# Side-chain swaps in a nanobody designed against CcmA

A binder at this site on CcmA, the ATP-binding protein of a heme ABC exporter from a gammaproteobacterium, has to meet several kinds of chemistry at once. Aliphatic and aromatic side chains lie among lysines and polar loops, so the binder must cover greasy surface while finding partners for the polar groups it buries. The structures and changes in binding described here all come from computation, not experiment.

Target sequence: MEILVNSATCCINSNIIFENANISLTNSEICIIMGPNGCGKTTFIKCLCNIQNLEHGQVLIDSIDLRDADSNYLDNILYIGHKNSLNNDLTVKENLEYLSALDSTANNNEVNKINDAMEYFDLCRYRDFMVSTLSEGNKKKTSLARLIMSSKKIWLLDEPLSSLDEISTKNLINLFSEHQKKGGIIITSSHYDFSESVENFKLFRMEN

Starting nanobody: EVQLVESGGGLVQAGGSLRLSCVASGILSDLIPYAWYRQPPGNERDWVATIIGGGTFYADSVKGRFTVSRDNAKNTLYLQMNSLEPEDTATYYCWDADEEIWGQGTLVTVSS

This is the structural model for those sequences.
Amino acid sequence: MEILVNSATCCINSNIIFENANISLTNSEICIIMGPNGCGKTTFIKCLCNIQNLEHGQVLIDSIDLRDADSNYLDNILYIGHKNSLNNDLTVKENLEYLSALDSTANNNEVNKINDAMEYFDLCRYRDFMVSTLSEGNKKKTSLARLIMSSKKIWLLDEPLSSLDEISTKNLINLFSEHQKKGGIIITSSHYDFSESVENFKLFRMEN
Amino acid sequence: EVQLVESGGGLVQAGGSLRLSCVASGILSDLIPYAWYRQPPGNERDWVATIIGGGTFYADSVKGRFTVSRDNAKNTLYLQMNSLEPEDTATYYCWDADEEIWGQGTLVTVSS
């Protein structure tokens, strides 16, 4: 699988958010999008999954324009924005069940995947806690638990490392490496450069 | 900026039906959860229903009576409410889980 961003420009309310962006990625590669807050990293990620329109240029997936792509490409995307997007009126387990619907296939092992995800992020003690009662760090881990439950090949992650402690950061980067070994593709925004901790990386720097 | 505008509320007798609409200014995506909440008079907002990709989820109090759906071509979410009861009286809001943005609400009043 090849992802090509070709001379991409995005404008919102006549303001240029980013322009002339060029990136290419293939299986097992990670693109780390770096830049200050407000430089367009979130908007760029949203353009890669048809949540935000481009003004100019294109995104090609195996040489097919994203706008013309069939549902199979979008079904291969796991998108996690910078907000946790959790239902505060539901428990940790109920949120994970609810979010598992974004997997493209119903699967018979959903309970096992949810349990594995809670174990990976040290959430088992919070299984039956209402999400509203959790610390922000545990809310973030609950949102990131989708990475364990998902079978999606393409990960689009907006600031997934922010607000994580050192141990959780290392574990998440290790999870990125495991996904790459399976042929997965990762596009992620970050405030700091963790490229020394991963293989097959590209840095994409955005400026204001 | 993303904006959500609800409509379709009104007065209806118990046992009746209404269809609420929520029009988004941006693109609706199968990758984002969208939800309906309601706020009964003098109470806090309660979750009603969510649509995620092709999946739908409902609070126990509305299962079998309410149906959430969407029309991506119109950037519109719908809540079909059947067999309405006076306890369904509330202001109904739509919610974009990615932006964590609410609409202005539309009032539904169910009279006995």

Residues are numbered sequentially along each chain, not by an antibody scheme. Every swap is in the nanobody, and each variant is built on and compared with the current lead, initially the starting design.

## 1. D98E and E100I

Together, D98E and E100I give a large predicted loss. In CDR3, Glu98 keeps the aspartate's salt bridge to target Lys46 and hydrogen bond to target Tyr79, and Ile100 lies against target Lys83 as the glutamate did. Farther away, binder Tyr37 gains a hydrogen bond to target Asn87, while CDR2 loses contacts with target Tyr98. The longer acid may shift the binder, but neither swap is tested alone.

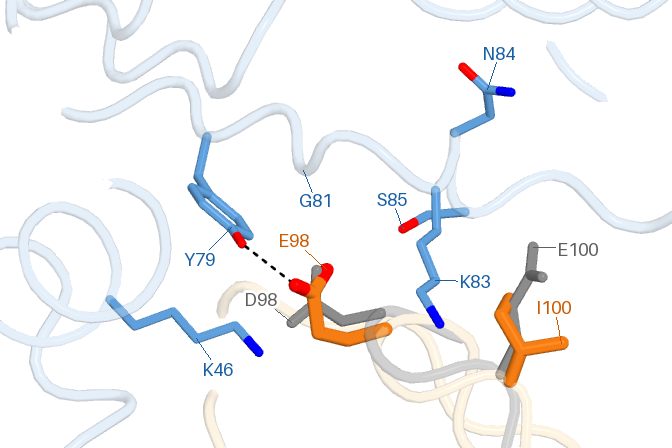
D98E and E100I near target Lys46, Tyr79 and Lys83, with old side chains in gray, new ones in orange and target residues in blue. These views use one predicted model apiece and draw its polar contacts as dashes; the text counts only contacts that most of the models share.

## 2. L31G and I52T

Predicted affinity is far lower with L31G and I52T. In the current lead, CDR1 Leu31 rests on target Cys49, Ile77 and Tyr79, and CDR2 Ile52 on target Tyr98 and Leu102. The variant cannot be docked with confidence. Removing nonpolar bulk from both loops is a plausible cause, though their shares are unknown.

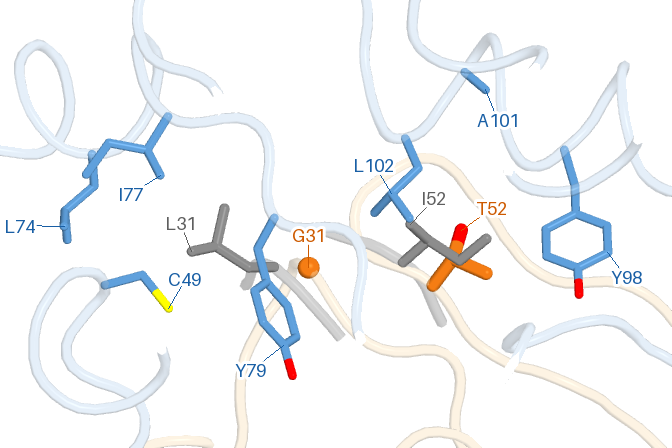
L31G and I52T with target Cys49, Ile77, Tyr79, Tyr98 and Leu102.

## 3. T50S

T50S is predicted to be beneficial. Serine and threonine at this CDR2 position both lie against target Tyr98 and hydrogen-bond to it, so the contacts do not explain the gain. Dropping the methyl group may let the hydroxyl settle more comfortably. This variant becomes the current lead.

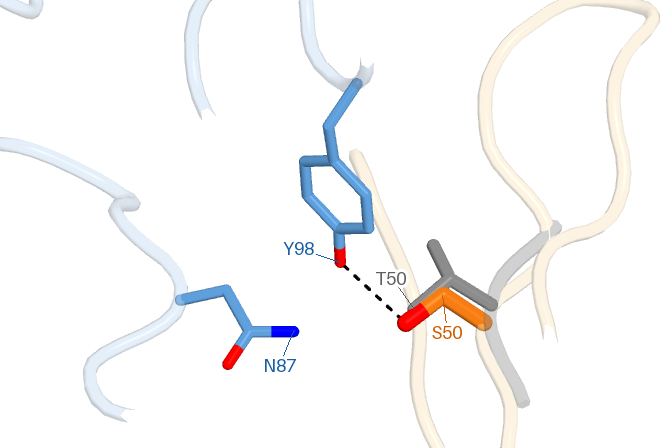
T50S beside target Asn87 and Tyr98.

## 4. G54T and D98F

The variant carrying G54T and D98F is a much poorer predicted binder. CDR2 Gly54 only grazes target Ala101, and threonine finds no lasting contact. Phe98 lies against target Lys46, Tyr79 and Gly81 but cannot supply the aspartate's salt bridge or hydrogen bond. Losing those polar partnerships probably matters, although Thr54 may also contribute.

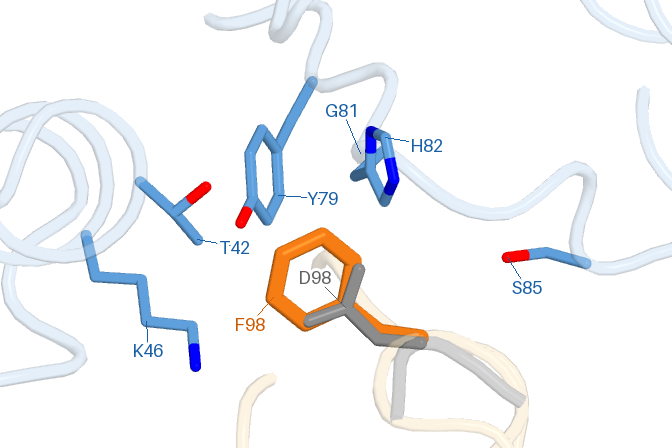
D98F among target Lys46, Tyr79 and Gly81.

## 5. G53L and E99R

Combining G53L with E99R is predicted to be strongly deleterious. CDR2 Gly53 brushes target Ala101 and Leu102, and leucine, despite its size, only skims target Leu74, Asp75 and Leu102. In CDR3, Arg99 replaces a salt bridge to target Lys46 with a nearby positive charge. This pair cannot distinguish the cost of charge reversal from that of replacing a flexible glycine.

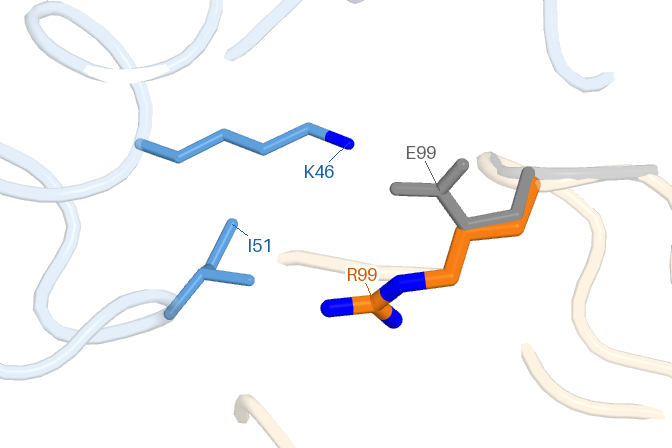
E99R near target Lys46 and Ile51.

## 6. S29V

S29V alone brings a large predicted loss. Valine in CDR1 packs against target Ile51, which the serine hardly reaches in the current lead. However, binder Leu31 loses target Tyr79, and binder Ser50 loses its hydrogen bond to target Tyr98. The branched side chain may displace the binder, at a cost that the new packing and a hydrogen bond from binder Tyr37 to target Asn87 do not repay.

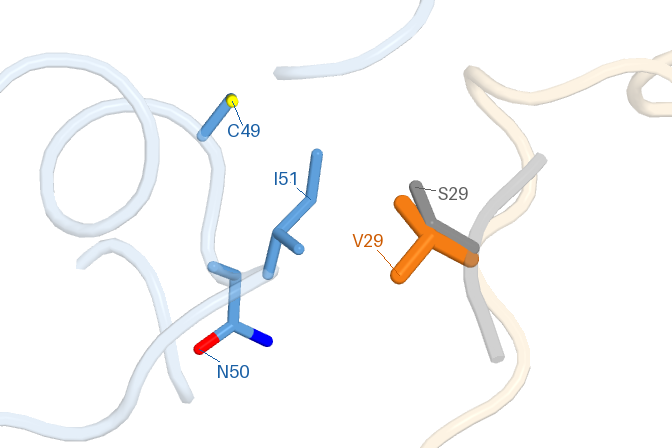
S29V beside target Cys49, Asn50 and Ile51.

## 7. D30N and E100Y

With D30N and E100Y, predicted affinity is higher. CDR1 residue 30 stays at the fringe of target Leu102. Tyr100 preserves the contact with target Lys83 and adds a hydrogen bond to the backbone of target Ser85. A ring suits the lysine's aliphatic stem and a hydroxyl suits the polar loop, but removing the charge at position 30 could also help. Both swaps are carried forward.

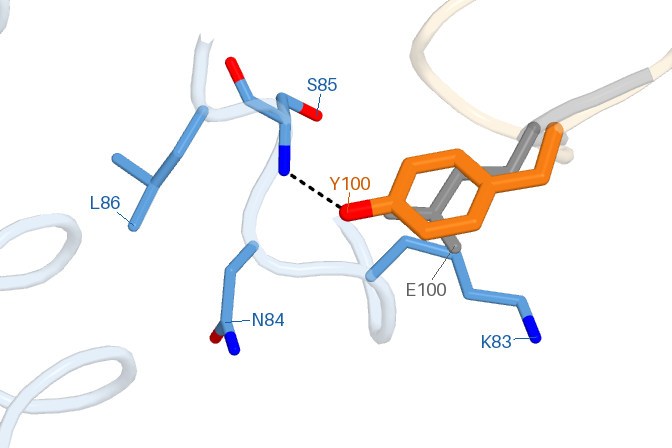
E100Y against the target loop from Lys83 to Leu86.

## 8. S50T and I52T

S50T with I52T makes a poorer predicted binder. Thr50 still touches target Tyr98 but lacks the serine's hydrogen bond. Where Ile52 spans target Tyr98, Ala101 and Leu102, threonine reaches only Leu102. The result agrees with the earlier preference for Ser50 and leaves the effect of Thr52 unresolved.

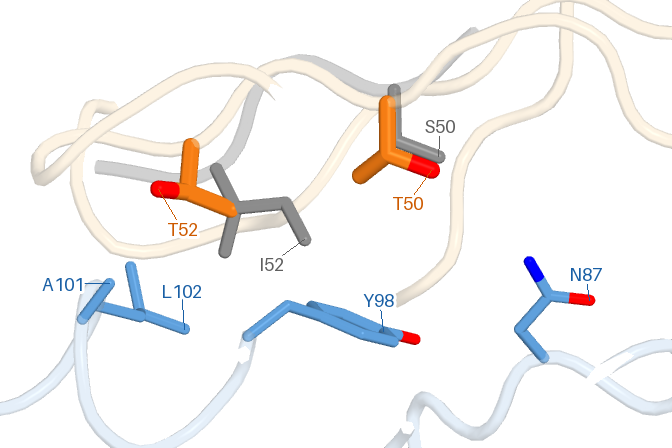
S50T and I52T facing target Tyr98, Ala101 and Leu102.

## 9. L31P

A large predicted loss follows L31P. No reliable binding pose emerges once leucine is taken from the patch formed by target Cys49, Ile77 and Tyr79. Proline has less reach and also constrains the CDR1 backbone. Taken with the Gly31 variant, this suggests that the leucine anchors the loop on the target.

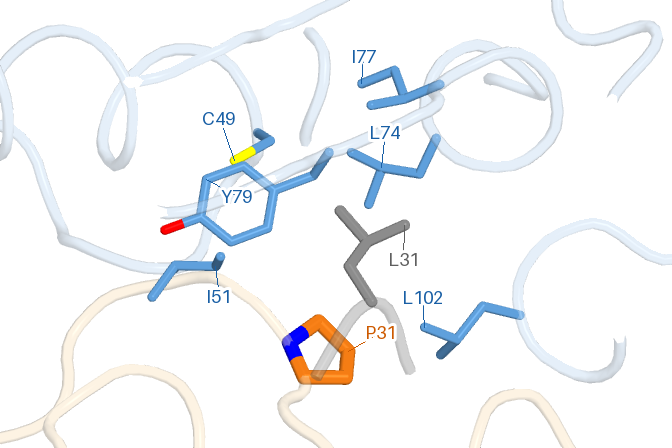
L31P near target Cys49, Ile77 and Tyr79, with the variant laid onto the earlier design's pose.

## 10. E99R

On its own, E99R is predicted to be roughly neutral. Arginine again gives up the salt bridge and sits near the like charge of target Lys46, but here it hydrogen-bonds to the backbone of target Ile51. Binder Pro33 gains contact with target Ser85, and binder Tyr100 moves its hydrogen bond from that residue to target Asn84. The new contacts may offset the charge penalty. The loss in variant 5 could therefore reflect G53L, although the background differs. The current lead keeps Glu99.

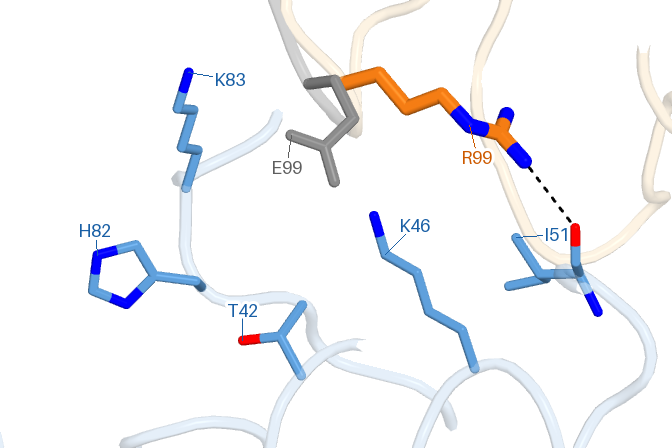
E99R with target Lys46, Ile51 and Lys83.

## 11. S50T and Y100E

Restoring two starting residues through S50T and Y100E leaves predicted affinity much lower. Thr50 retains its hydrogen bond to target Tyr98, while Glu100 trades the bond to the backbone of target Ser85 for a salt bridge with target Lys83. Binder Ile52 loses target Tyr98 and Ala101, and binder Pro33 loses target Leu102. The new ion pair apparently cannot compensate, though the loss cannot be divided between the swaps.

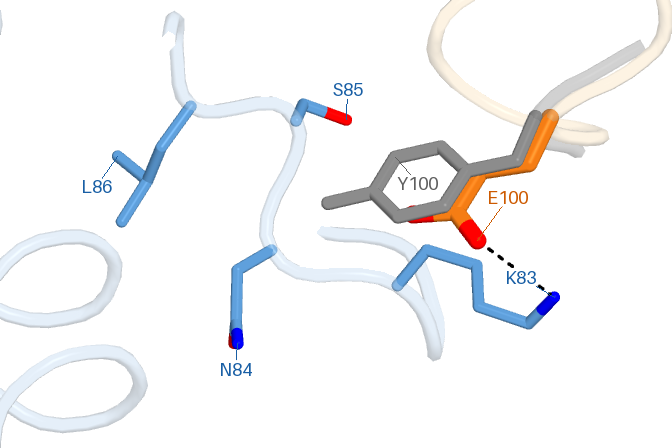
Y100E beside target Lys83, Asn84 and Ser85.

## 12. N30S and I52T

N30S and I52T together yield a predicted gain. Residue 30 remains peripheral, now brushing target Leu74 instead of Leu102. Thr52 gives up the isoleucine's packing on target Tyr98 and Ala101, but stays against Leu102 and hydrogen-bonds to its backbone. Binder Ile27 and Ser29 also settle against target Gln52 and Ile51, respectively, although framework Asp46 approaches the like charge of target Asp89.

The Thr52 hydrogen bond is absent in variant 8, which carries Thr50, so threonine's value may depend on its neighbors. Neither swap is isolated, and both pass into the current lead.

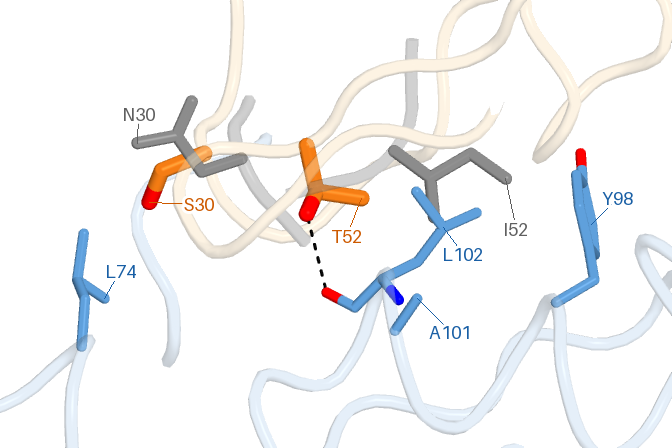
N30S and I52T with target Leu74, Tyr98, Ala101 and Leu102.

## 13. P33Y

P33Y is predicted to be highly deleterious. CDR1 Pro33 makes only marginal contact with target Leu102, whereas tyrosine packs against target Ser85, and binder Phe57 loses target Glu97. These modest changes hardly account for the loss. Proline may be holding the loop in shape, or the ring may be too bulky.

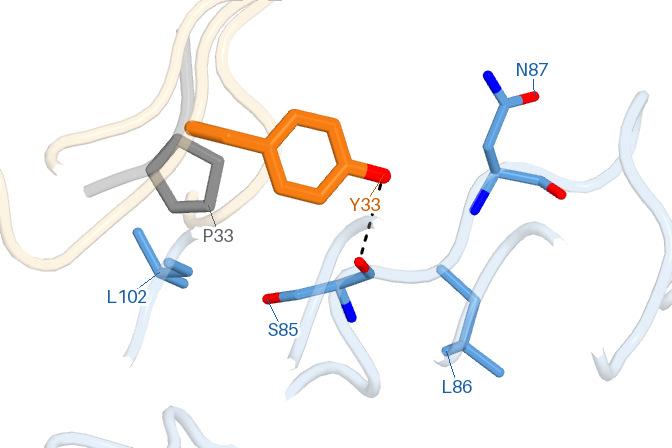
P33Y near target Ser85, Leu86, Asn87 and Leu102.

## 14. G54A

Predicted affinity is lower with G54A. In the current lead, the backbone of Gly54 hydrogen-bonds to target Ser104. Alanine loses this bond and merely grazes target Ala101, while binder Ala97 gains packing on target Ser85. Glycine may permit a backbone conformation that even a methyl group disfavors, which would also fit the Thr54 variant.

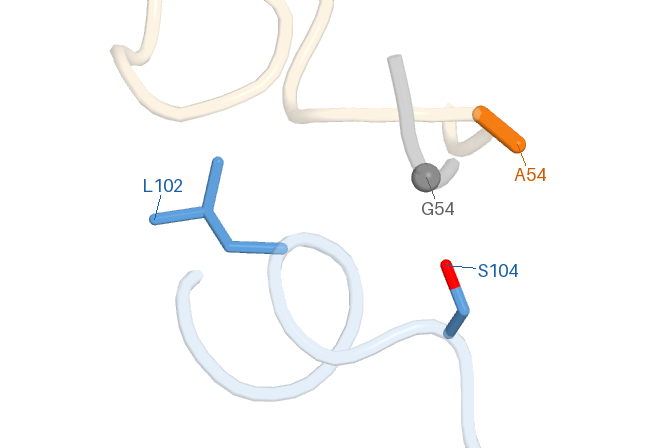
G54A beside target Leu102 and Ser104.

## 15. S29T and L31N

The pairing of S29T and L31N produces a large predicted loss. Thr29 keeps the serine's contact with target Ile51. Asn31 replaces the leucine's packing on target Cys49, Ile77 and Tyr79 with hydrogen bonds to the backbone of target Leu74 and Ile77. Binder Ile32 picks up target Tyr79, but binder Ile27, Trp47 and Ser50 lose packing. Polar bonds seem a poor substitute for leucine here, though branching at position 29, as with valine, may share the blame.

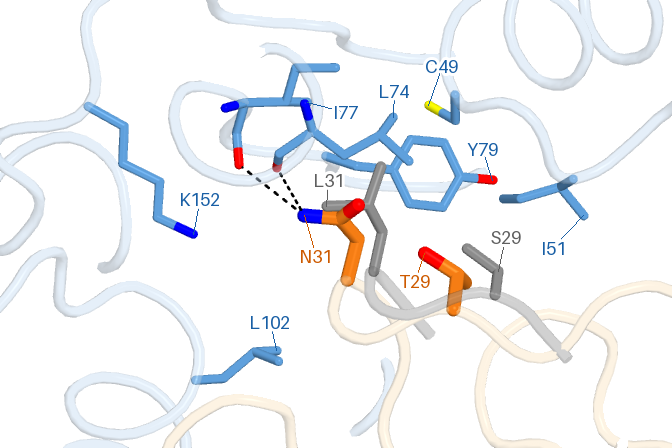
S29T and L31N with target Cys49, Ile51, Leu74, Ile77 and Tyr79.

## 16. P33T and Y100W

P33T with Y100W gives a far poorer predicted binder, and the pose changes. Thr33 packs on target Leu102, which proline only brushes. Trp100 leaves the tyrosine's partners, target Lys83 and Ser85, for a patch that includes target Leu86, Leu90, Tyr98 and Leu99. The larger ring, which lacks the hydroxyl, may favor another site, or losing proline may reshape CDR1.

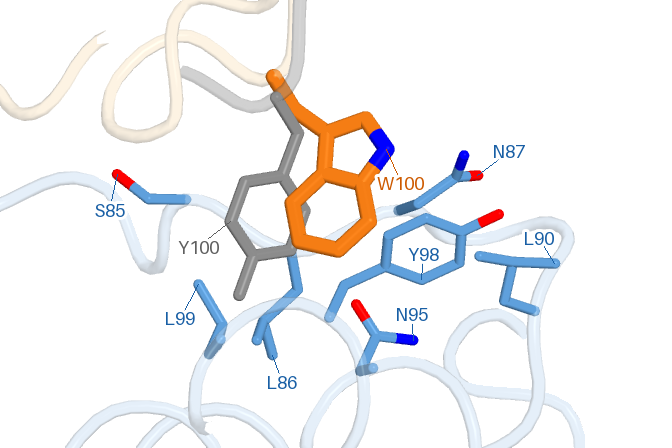
Y100W among target Leu86, Leu90, Tyr98 and Leu99, with the old binder laid onto the new pose.

## The final design and what the site favors

Variant 12 is the best design overall. It differs from the start by D30S, T50S, I52T and E100Y, and is a far better predicted binder with a confidently modelled interface.

Final nanobody: EVQLVESGGGLVQAGGSLRLSCVASGILSSLIPYAWYRQPPGNERDWVASITGGGTFYADSVKGRFTVSRDNAKNTLYLQMNSLEPEDTATYYCWDADEYIWGQGTLVTVSS

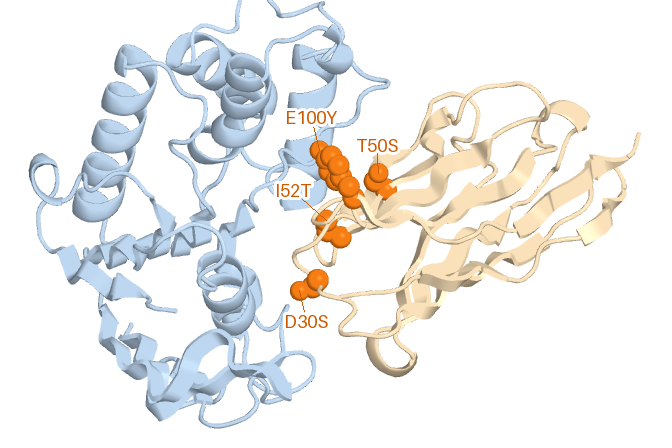
The final complex, with the target in pale blue, the binder in pale orange and side chains that differ from the start as orange spheres.

The predictions favor nonpolar cover on two target patches. Binder Leu31 occupies the one formed by Cys49, Ile77 and Tyr79, with binder Ile32 on neighboring Ile51. Binder Trp47 and Phe57, neither of them varied, flank the other around target Tyr98. There, small hydroxyl side chains suit CDR2: serine at 50, which is supported by an isolated swap, and threonine at 52, which is favored only alongside Ser30 and Ser50.

In CDR3, the predictions favor a short acid at 98 for target Lys46 and Tyr79, and tyrosine at 100 for target Lys83 and the Ser85 backbone, though both preferences rest on paired swaps. Position 99 tolerates arginine as well as glutamate in the one direct comparison.

The predictions argue against shortening Leu31 or making it polar, branching at 29, replacing Pro33, and adding side chains to Gly54 or, less certainly, Gly53. Across these variants, a new local contact is seldom favored when established contacts are lost elsewhere.